# A minibinder against a TfoX/Sxy family protein

A phenylalanine in a loop, flanked by methionine and glycine, marked the site on this target, a TfoX/Sxy family protein from Nitrososphaerota. The starting design, a 65-residue minibinder, lay against the site with two helices. Structures and outcomes alike were computed, and none was checked by experiment.

Target sequence: MKFQKANAEMVSFFDAIAPAAGAGIEKRKMFGYPCRFVNGNLFMGLYNNNMILRLPENDRADFVKLGGKPFEPMPGRIMKEYVLVPKEMIRSRGLKAWIGRSLSYASALPPKQKKAKKKK

Starting binder: SEDDLSSSGQIVVILSQFLAQAERKLKYGKLGEKERREVISSIKLLRKDLKKEIKEYAAEIAAAQ

Here is the predicted structure of the unmutated complex.
């Protein structure tokens, strides 16, 4: 498996289209890729030069009908709640709606304990 | 099983597998100097992220009990 750095154009695009930090949304990096979490739950990120989204089952089924694919970061290991956004969909007008569905789904999940919790 | 893991559990497993692959590549791979440095860089990132995700997963498990 090859780990590639996301190119600057894709990182800039991600930052422009992803929800802004605030209201429980935080910017993080995972393996050097930009990601977004809401209330401690990952809902979108980059992997190599592809975008991933976390979606409920019904939305994943619809997403696949439109050319999306299950997220399989290594052979035989599918991350069940996530889909890989194909290059053709990255520039589609519908992408923001899918990101909105991802945020709504993850916002309804149980909150997780935030990293870097302050202790006395 | 892995099919029953939460999203956090899946993240821990995936990062652990990436780390194992990178460590084997460093130890047994025939790497040029540039490629070796890139693998070392990847291992550092994987270890940092994995440590964080293990803490979050452990907290999730503890809260569920």
């Amino acid at each position: 498996m090859k780990f590639q750095k996301a190119n600057a154009e894709m990182v800039s695009f991600f930052d422009a289209i992803a929800p802004a930090a605030g209201a429980g949304i935080e910017k993080r990096k995972m393996f050097g890729y930009p990601c977004r979490f809401v209330n401690g739950n990952l809902f979108m990120g980059l992997y190599n030069n592809n975008m991933i989204l976390r979606l409920p089952e019904n939305d994943r089924a619809d997403f696949v009908k439109l050319g999306g694919k299950p997220f399989e970061p290594m052979p035989g290991r599918i991350m069940k709640e996530y889909v890989l956004v194909p290059k053709e969909m990255i520039r589609s007008r519908g992408l923001k709606a899918w990101i909105g569905r991802s945020l709504s789904y993850a916002s309804a999940l149980p909150p997780k304990q935030k990293k870097a919790k302050k202790k006395k | 099983s892995e099919d029953d893991l939460s999203s956090s559990g899946q993240i821990v497993v995936i990062l652990s597998q990436f780390l194992a692959q990178a460590e084997r590549k460093l130890k047994y791979g025939k790497l040029g100097e540039k490629e070796r440095r890139e693998v070392i860089s990847s291992i550092k990132l994987l270890r940092k992220d994995l440590k964080k995700e293990i803490k979050e997963y452990a907290a999730e498990i503890a809260a569920a009990q």

That phenylalanine was the target's F31. Each step introduced mutations into the template, meaning the best binder so far, and was judged against it.

## Around the target's M30 and F31

Step 1 made I11M and Q17E in helix 1, where I11 had packed against the target's M30 and M79, and Q17 against its M74. The pair was predicted to be tolerated, with no real change, and was not kept. E17 added a salt bridge to target R77 while M11 lost M79, so gains and losses may have cancelled.

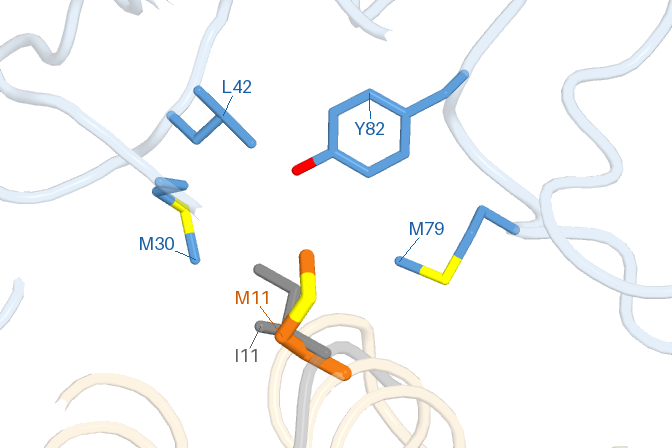
I11M beside target M30, L42, M79 and Y82, with the old side chain gray, the new one orange and target residues blue. Dashes in these pictures mark polar contacts in a single prediction; the discussion ignores those that don't recur across predictions.

Step 2 combined Q21V and D49E. Q21 had only grazed the target's M1 and M74, and D49, in helix 2, had hydrogen-bonded to its F31 backbone. The predicted effect was strongly positive, and this design became the template. In a shifted pose, V21 rested on M1 and M74, while E49 lay against F31 and bonded to the target's G32 backbone. Valine plausibly suited the nonpolar methionines and glutamate offered more reach, but neither could be credited alone.

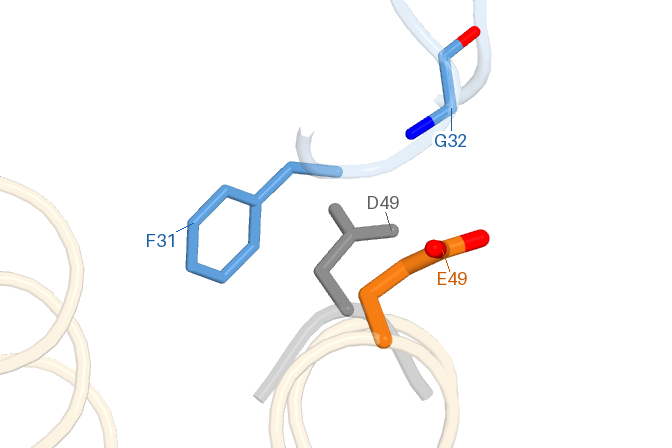
D49E near target F31 and G32, with the old binder laid onto the new pose.

Step 3 placed L45Y and E53G in helix 2. L45 had covered target F3, Q4 and K5; E53 had touched target M30 and F31, hydrogen-bonding to the latter's backbone. The mutations were predicted to be severely damaging. The binder moved, Y45 bonded to the F31 backbone, and G53 made no lasting contact. Glycine may have both removed packing and loosened the helix.

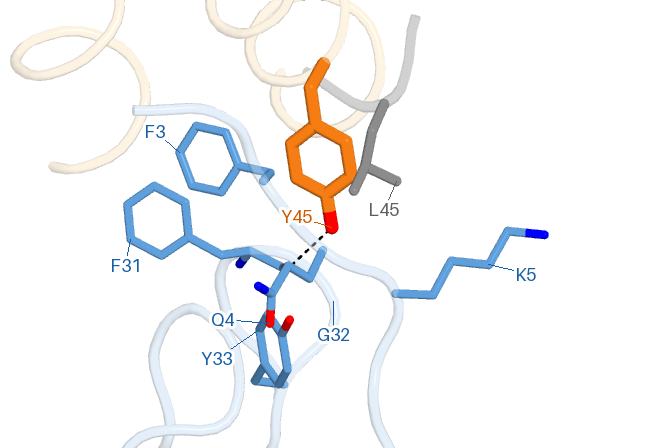
L45Y among target F3, Q4, K5 and F31.

## The target's N-terminus and neighbouring loops

Step 4 paired V12I, at a helix 1 contact with target F31, with E38R, in helix 2 at the fringe of target K2. The predicted effect was strongly negative. The binder could not be placed reliably, leaving no contacts to explain why, although arginine near lysine might have been repelled.

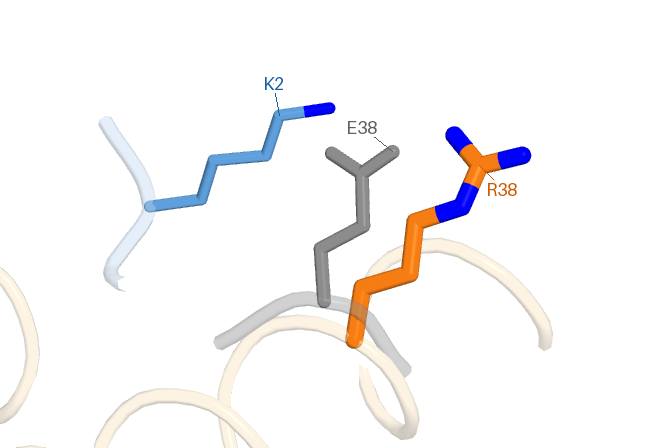
E38R near target K2, with the variant laid onto the earlier pose.

In step 5, helix 1 received F18L and A22M. F18 had spanned the target's M1, K2, F3 and M74, whereas A22 had scarcely reached M1. This pair was predicted to be highly damaging. No dependable pose emerged; leucine may have been too small to replace the aromatic ring.

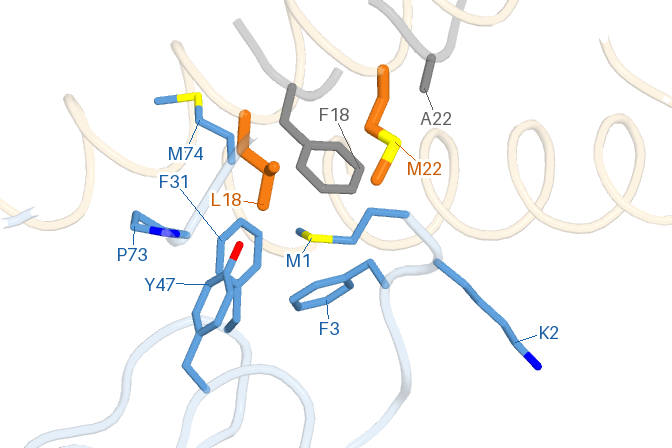
F18L and A22M with target M1, K2, F3 and M74.

Step 6 introduced E2D and L45M. The binder's loop residue E2 had formed a salt bridge with target R77, and L45 had lain along target F3, Q4 and K5. A large negative effect was predicted, and the binder's placement became uncertain. Either a shorter acid or a more flexible nonpolar side chain could have contributed.

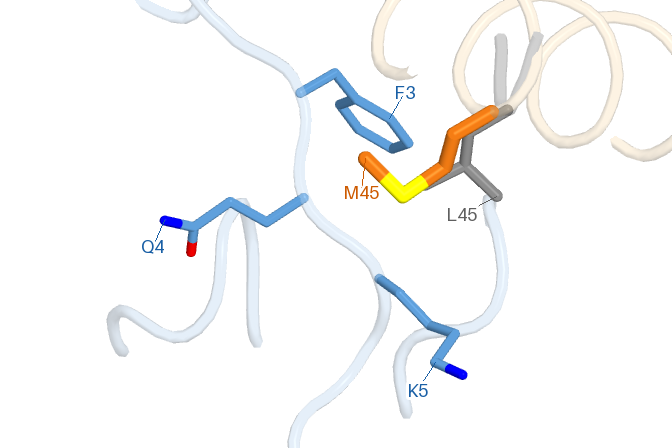
L45M by target F3, Q4 and K5, superimposed on the earlier pose.

Step 7 changed two residues that touched target F31, one on each helix, through V12A and L50W. Together they were predicted to be very damaging. There was no trustworthy arrangement to inspect, but shrinking one side chain and enlarging the other might have spoiled the fit around the ring.

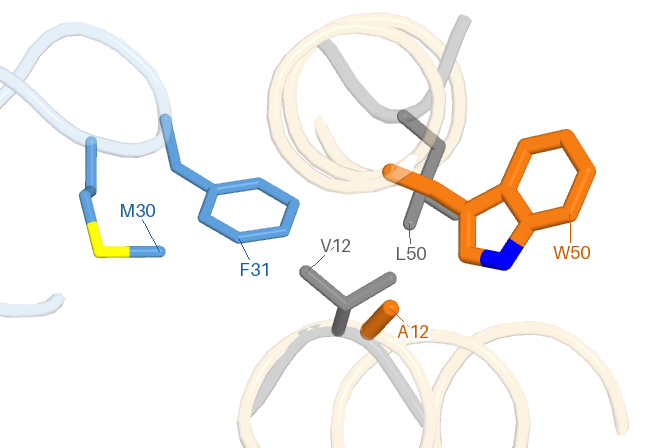
V12A and L50W near target M30 and F31, superimposed on the earlier pose.

Step 8 joined F18K to E53G, replacing the ring that met target M1, K2, F3 and M74 and the glutamate that met target M30 and F31. The predicted effect was sharply negative, with no reliable pose. A charge in a largely nonpolar patch and a glycine within a helix were both plausible causes.

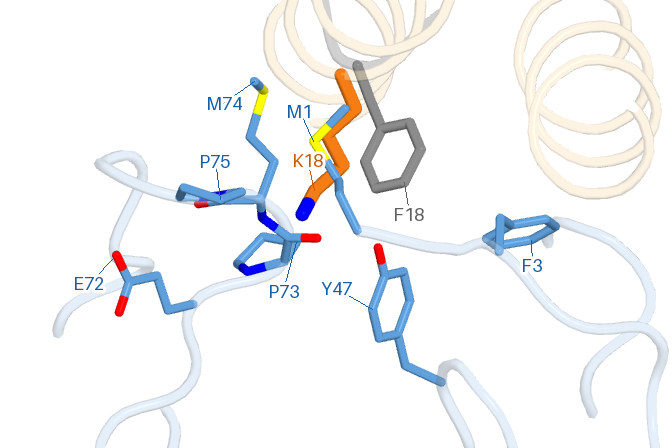
F18K among target M1, F3, Y47 and M74, superimposed on the earlier pose.

## The nonpolar surface from M30 to F3

Step 9 made S8L and I11M in helix 1. S8 had contacted the target's M30, and I11 its F31 and M79. The pair was predicted to be advantageous and was carried into the template. L8 stayed on M30, while M11 reached target M30, F31, Y47, F71, P73 and M79. Flexible methionine seemed to fill this hydrophobic hollow. It had not done so in step 1, so its fit probably depended on its surroundings, such as L8 or the shifted pose.

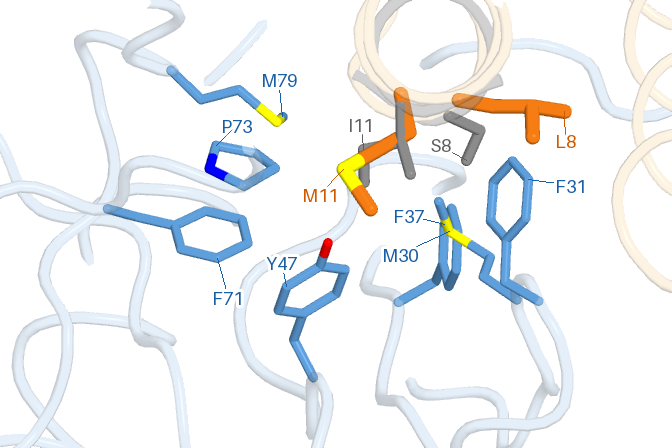
I11M and S8L with target M30, F31, Y47, F71, P73 and M79.

Step 10 tried V12S and E49H. V12 by then only brushed target F31, while E49 packed against it and bonded to the target's G32 backbone. The predicted effect was negative. S12 remained marginal, and H49 kept the packing without the hydrogen bond, a loss that may have contributed.

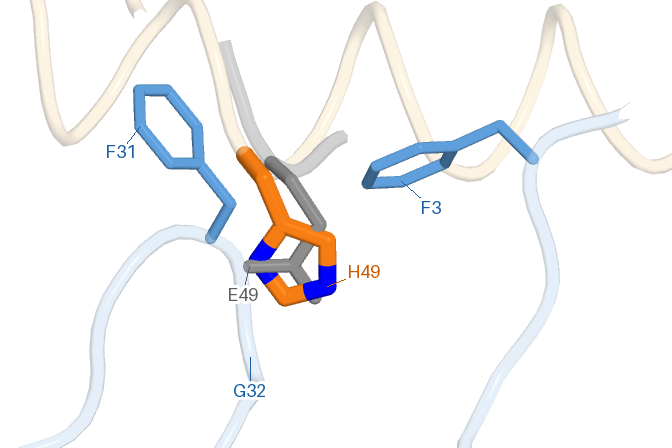
E49H beside target F3, F31 and G32.

Step 11 brought in F18V and L46I. Both original residues had touched target F3, from opposite helices, and F18 had also met target M1, K2 and M74. The combination was predicted to be severely damaging. I46 retained F3, but V18 reached only M1 and M74, and binder M11 lost target F71 and P73. This again suggested a need for the ring at position 18.

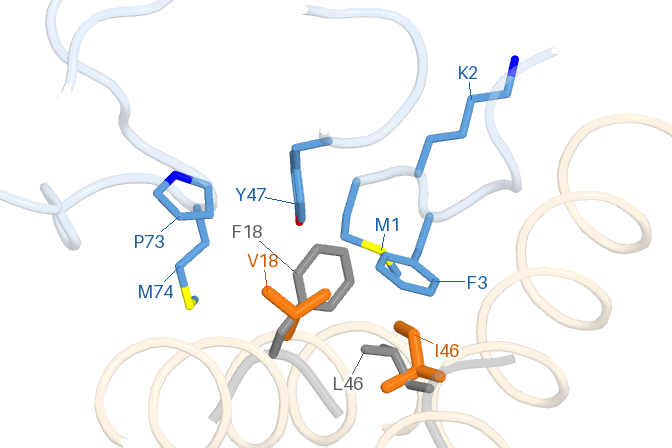
F18V and L46I with target M1, K2, F3 and M74.

In step 12, helix 2 took E38W and L46F. E38 had formed a salt bridge with the target's K2 in this template, and L46 had leaned on its F3. The predicted effect was large and negative. W38 touched target M1 and K2, and F46 touched F3 and F31, but the salt bridge vanished and binder L15 lost F3. The added bulk may have displaced better interactions.

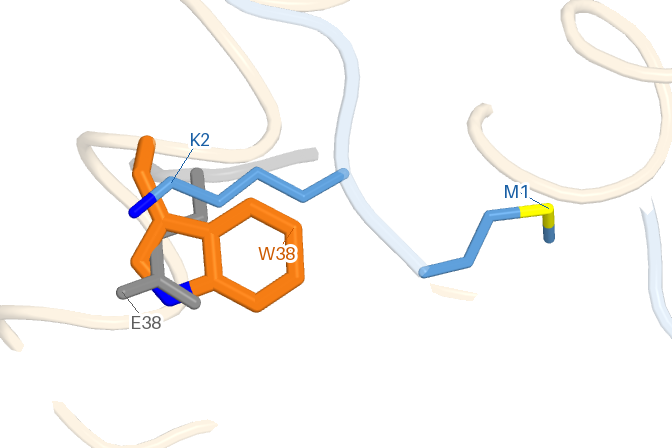
E38W next to target M1 and K2.

Step 13 combined L45E, at the contact with target F3, Q4 and K5, and E49D, at the contact with target F31 and G32. These were predicted to be highly damaging, and the pose was left uncertain. Glutamate probably suited F3 poorly, and aspartate may have fallen short of G32.

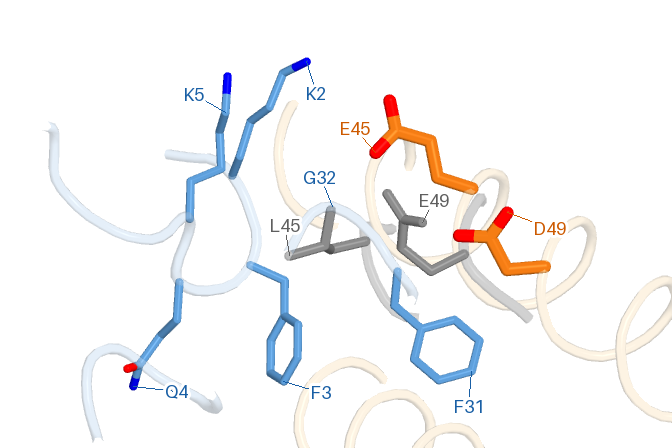
E49D and L45E near target F3, Q4, K5, F31 and G32.

Step 14 made M11E and L45I. M11 had occupied the hollow that included target Y47, F71 and M79, and L45 had covered target F3 through K5. A strongly negative effect was predicted, without a credible placement. Burying a charge was a likely cost, though isoleucine's share could not be separated.

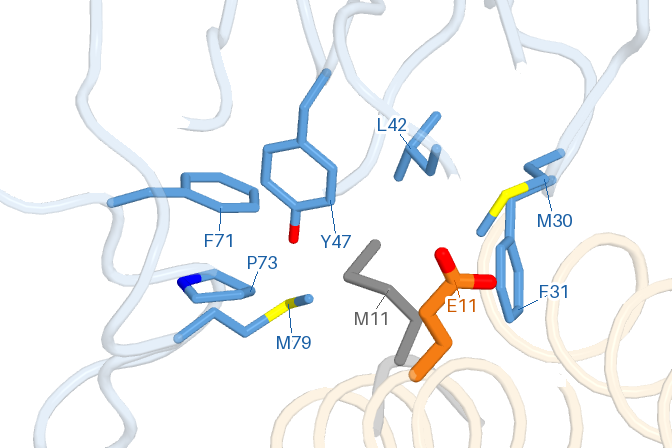
M11E among target M30, F31, Y47, F71 and M79, superimposed on the earlier pose.

Step 15 introduced L15Y and L46Y. L15, in helix 1, had nestled against the target's F3, F31 and Y47, and L46 against F3. The tyrosines were predicted to be very damaging. Y46 kept F3, but Y15 lost Y47 and binder M11 left target F71 and P73, as though the larger rings had propped helix 1 away.

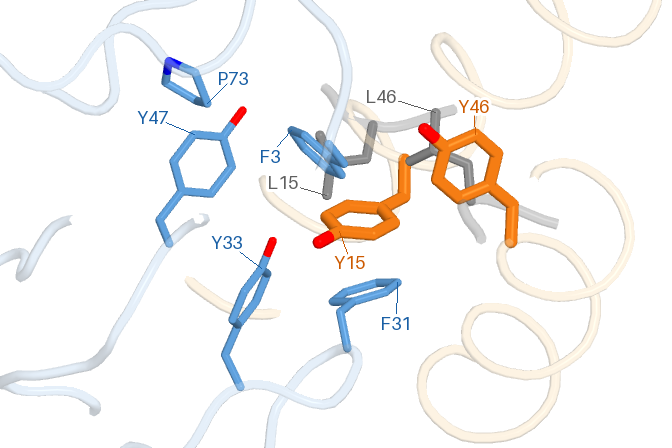
L15Y and L46Y with target F3, F31, Y47 and P73.

## The rim and the face of helix 1

Step 16 tested S6W in the binder's opening loop and A63N near the end of helix 2. The original residues had made only glancing contact with target K112 and K114, respectively. The predicted effect was strongly negative. Neither replacement held a stable contact, the pose moved, and binder S7 lost its hydrogen bond to target Y82. The local contacts did not explain the movement.

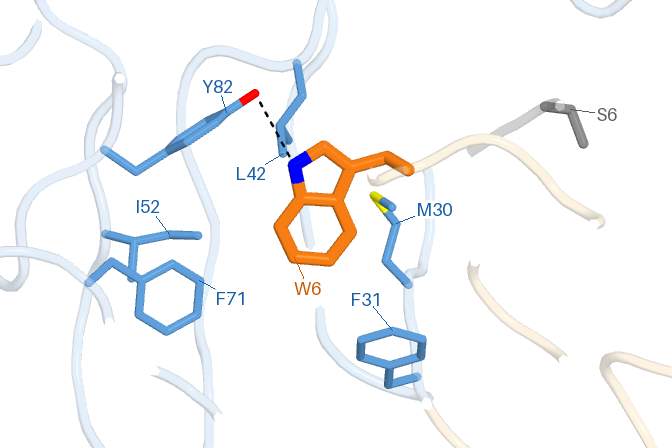
S6W with target M30, F31, L42 and Y82, the old binder laid onto the new pose.

Step 17 paired I14T with E38R. I14, in helix 1, had rested on target P73, M74, R77 and M79, and E38 had paired with target K2. The mutations were predicted to be severely damaging. T14 kept only R77, and R38 had no persistent partner, so lost nonpolar packing and a lost charge pair may both have mattered.

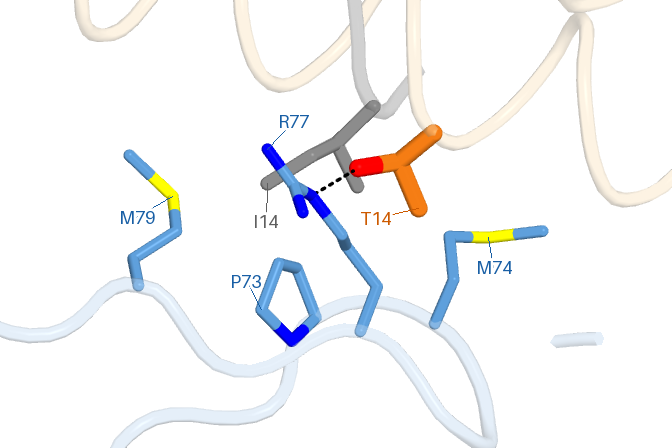
I14T against target P73, M74, R77 and M79.

Step 18 made Q10T in helix 1 and S42L in helix 2. Q10 had touched target M79, while S42 had sat against target F3 and hydrogen-bonded to its backbone. The predicted effect was heavily negative, and no convincing pose was found. Leucine's side chain could not make that bond and may have crowded F3, although Q10T could also have contributed.

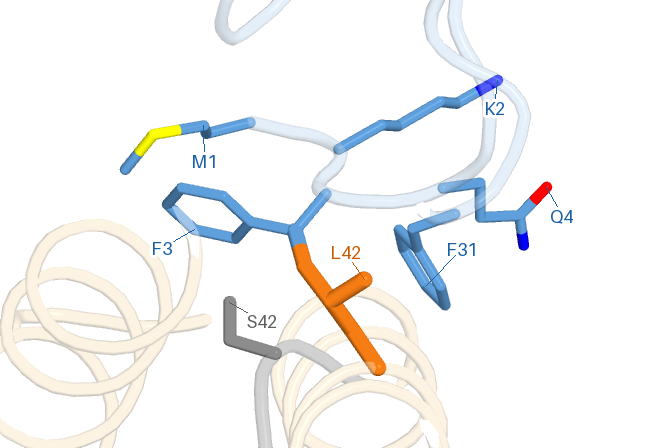
S42L near target M1, K2, F3 and Q4.

Step 19 combined L15W and E60Q. L15 had met target F3, F31 and Y47; E60, in helix 2, had skimmed target Q113 and K114. The pair was predicted to be damaging. W15 kept those aromatic partners and added target P73, but binder M11 lost Y47, F71 and P73, suggesting competition for the same space.

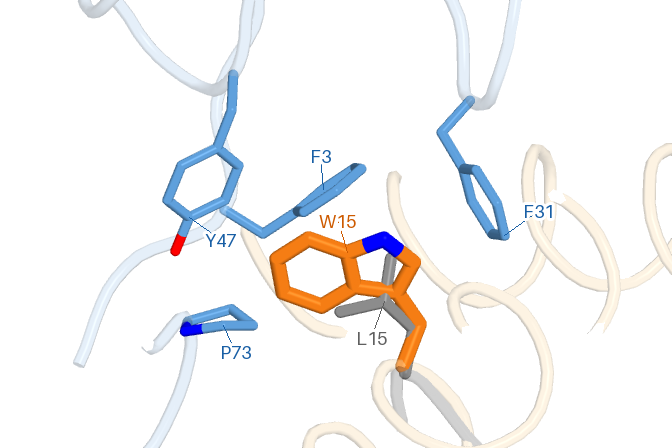
L15W among target F3, F31, Y47 and P73.

## The whole interface

The best design came from step 9 and carried S8L, I11M, Q21V and D49E. Relative to the start, their combined predicted effect was strongly positive, and the interface was modelled with confidence.

Best binder: SEDDLSSLGQMVVILSQFLAVAERKLKYGKLGEKERREVISSIKLLRKELKKEIKEYAAEIAAAQ

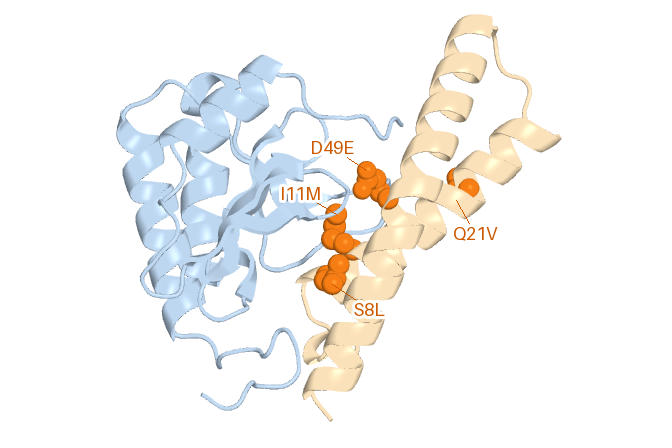
The whole complex, with the target pale blue, the binder pale orange and side chains that differ from the start as orange spheres.

On helix 1, the predictions favored a closely fitted nonpolar face: M11 in the hollow by target Y47 and F71, L8 on target M30, I14 and V21 by target M74, and L15 and aromatic F18 against target F3. On helix 2, they favored leucines at 45, 46 and 50 around target F3 and F31, with a small serine at 42 and long glutamates at 49 and 53 bonding to the target's backbone. Acidic residues at binder positions 2, 3 and 38 complemented target R77, K80 and K2.

Because mutations came in pairs, these preferences remained inferences. The predictions argued against charge at binder positions 11, 18 and 45, smaller residues at 14 and 18, aromatic bulk at 15, 45, 46 and 50, arginine at 38, and replacements that gave up the hydrogen bonds to the target's backbone.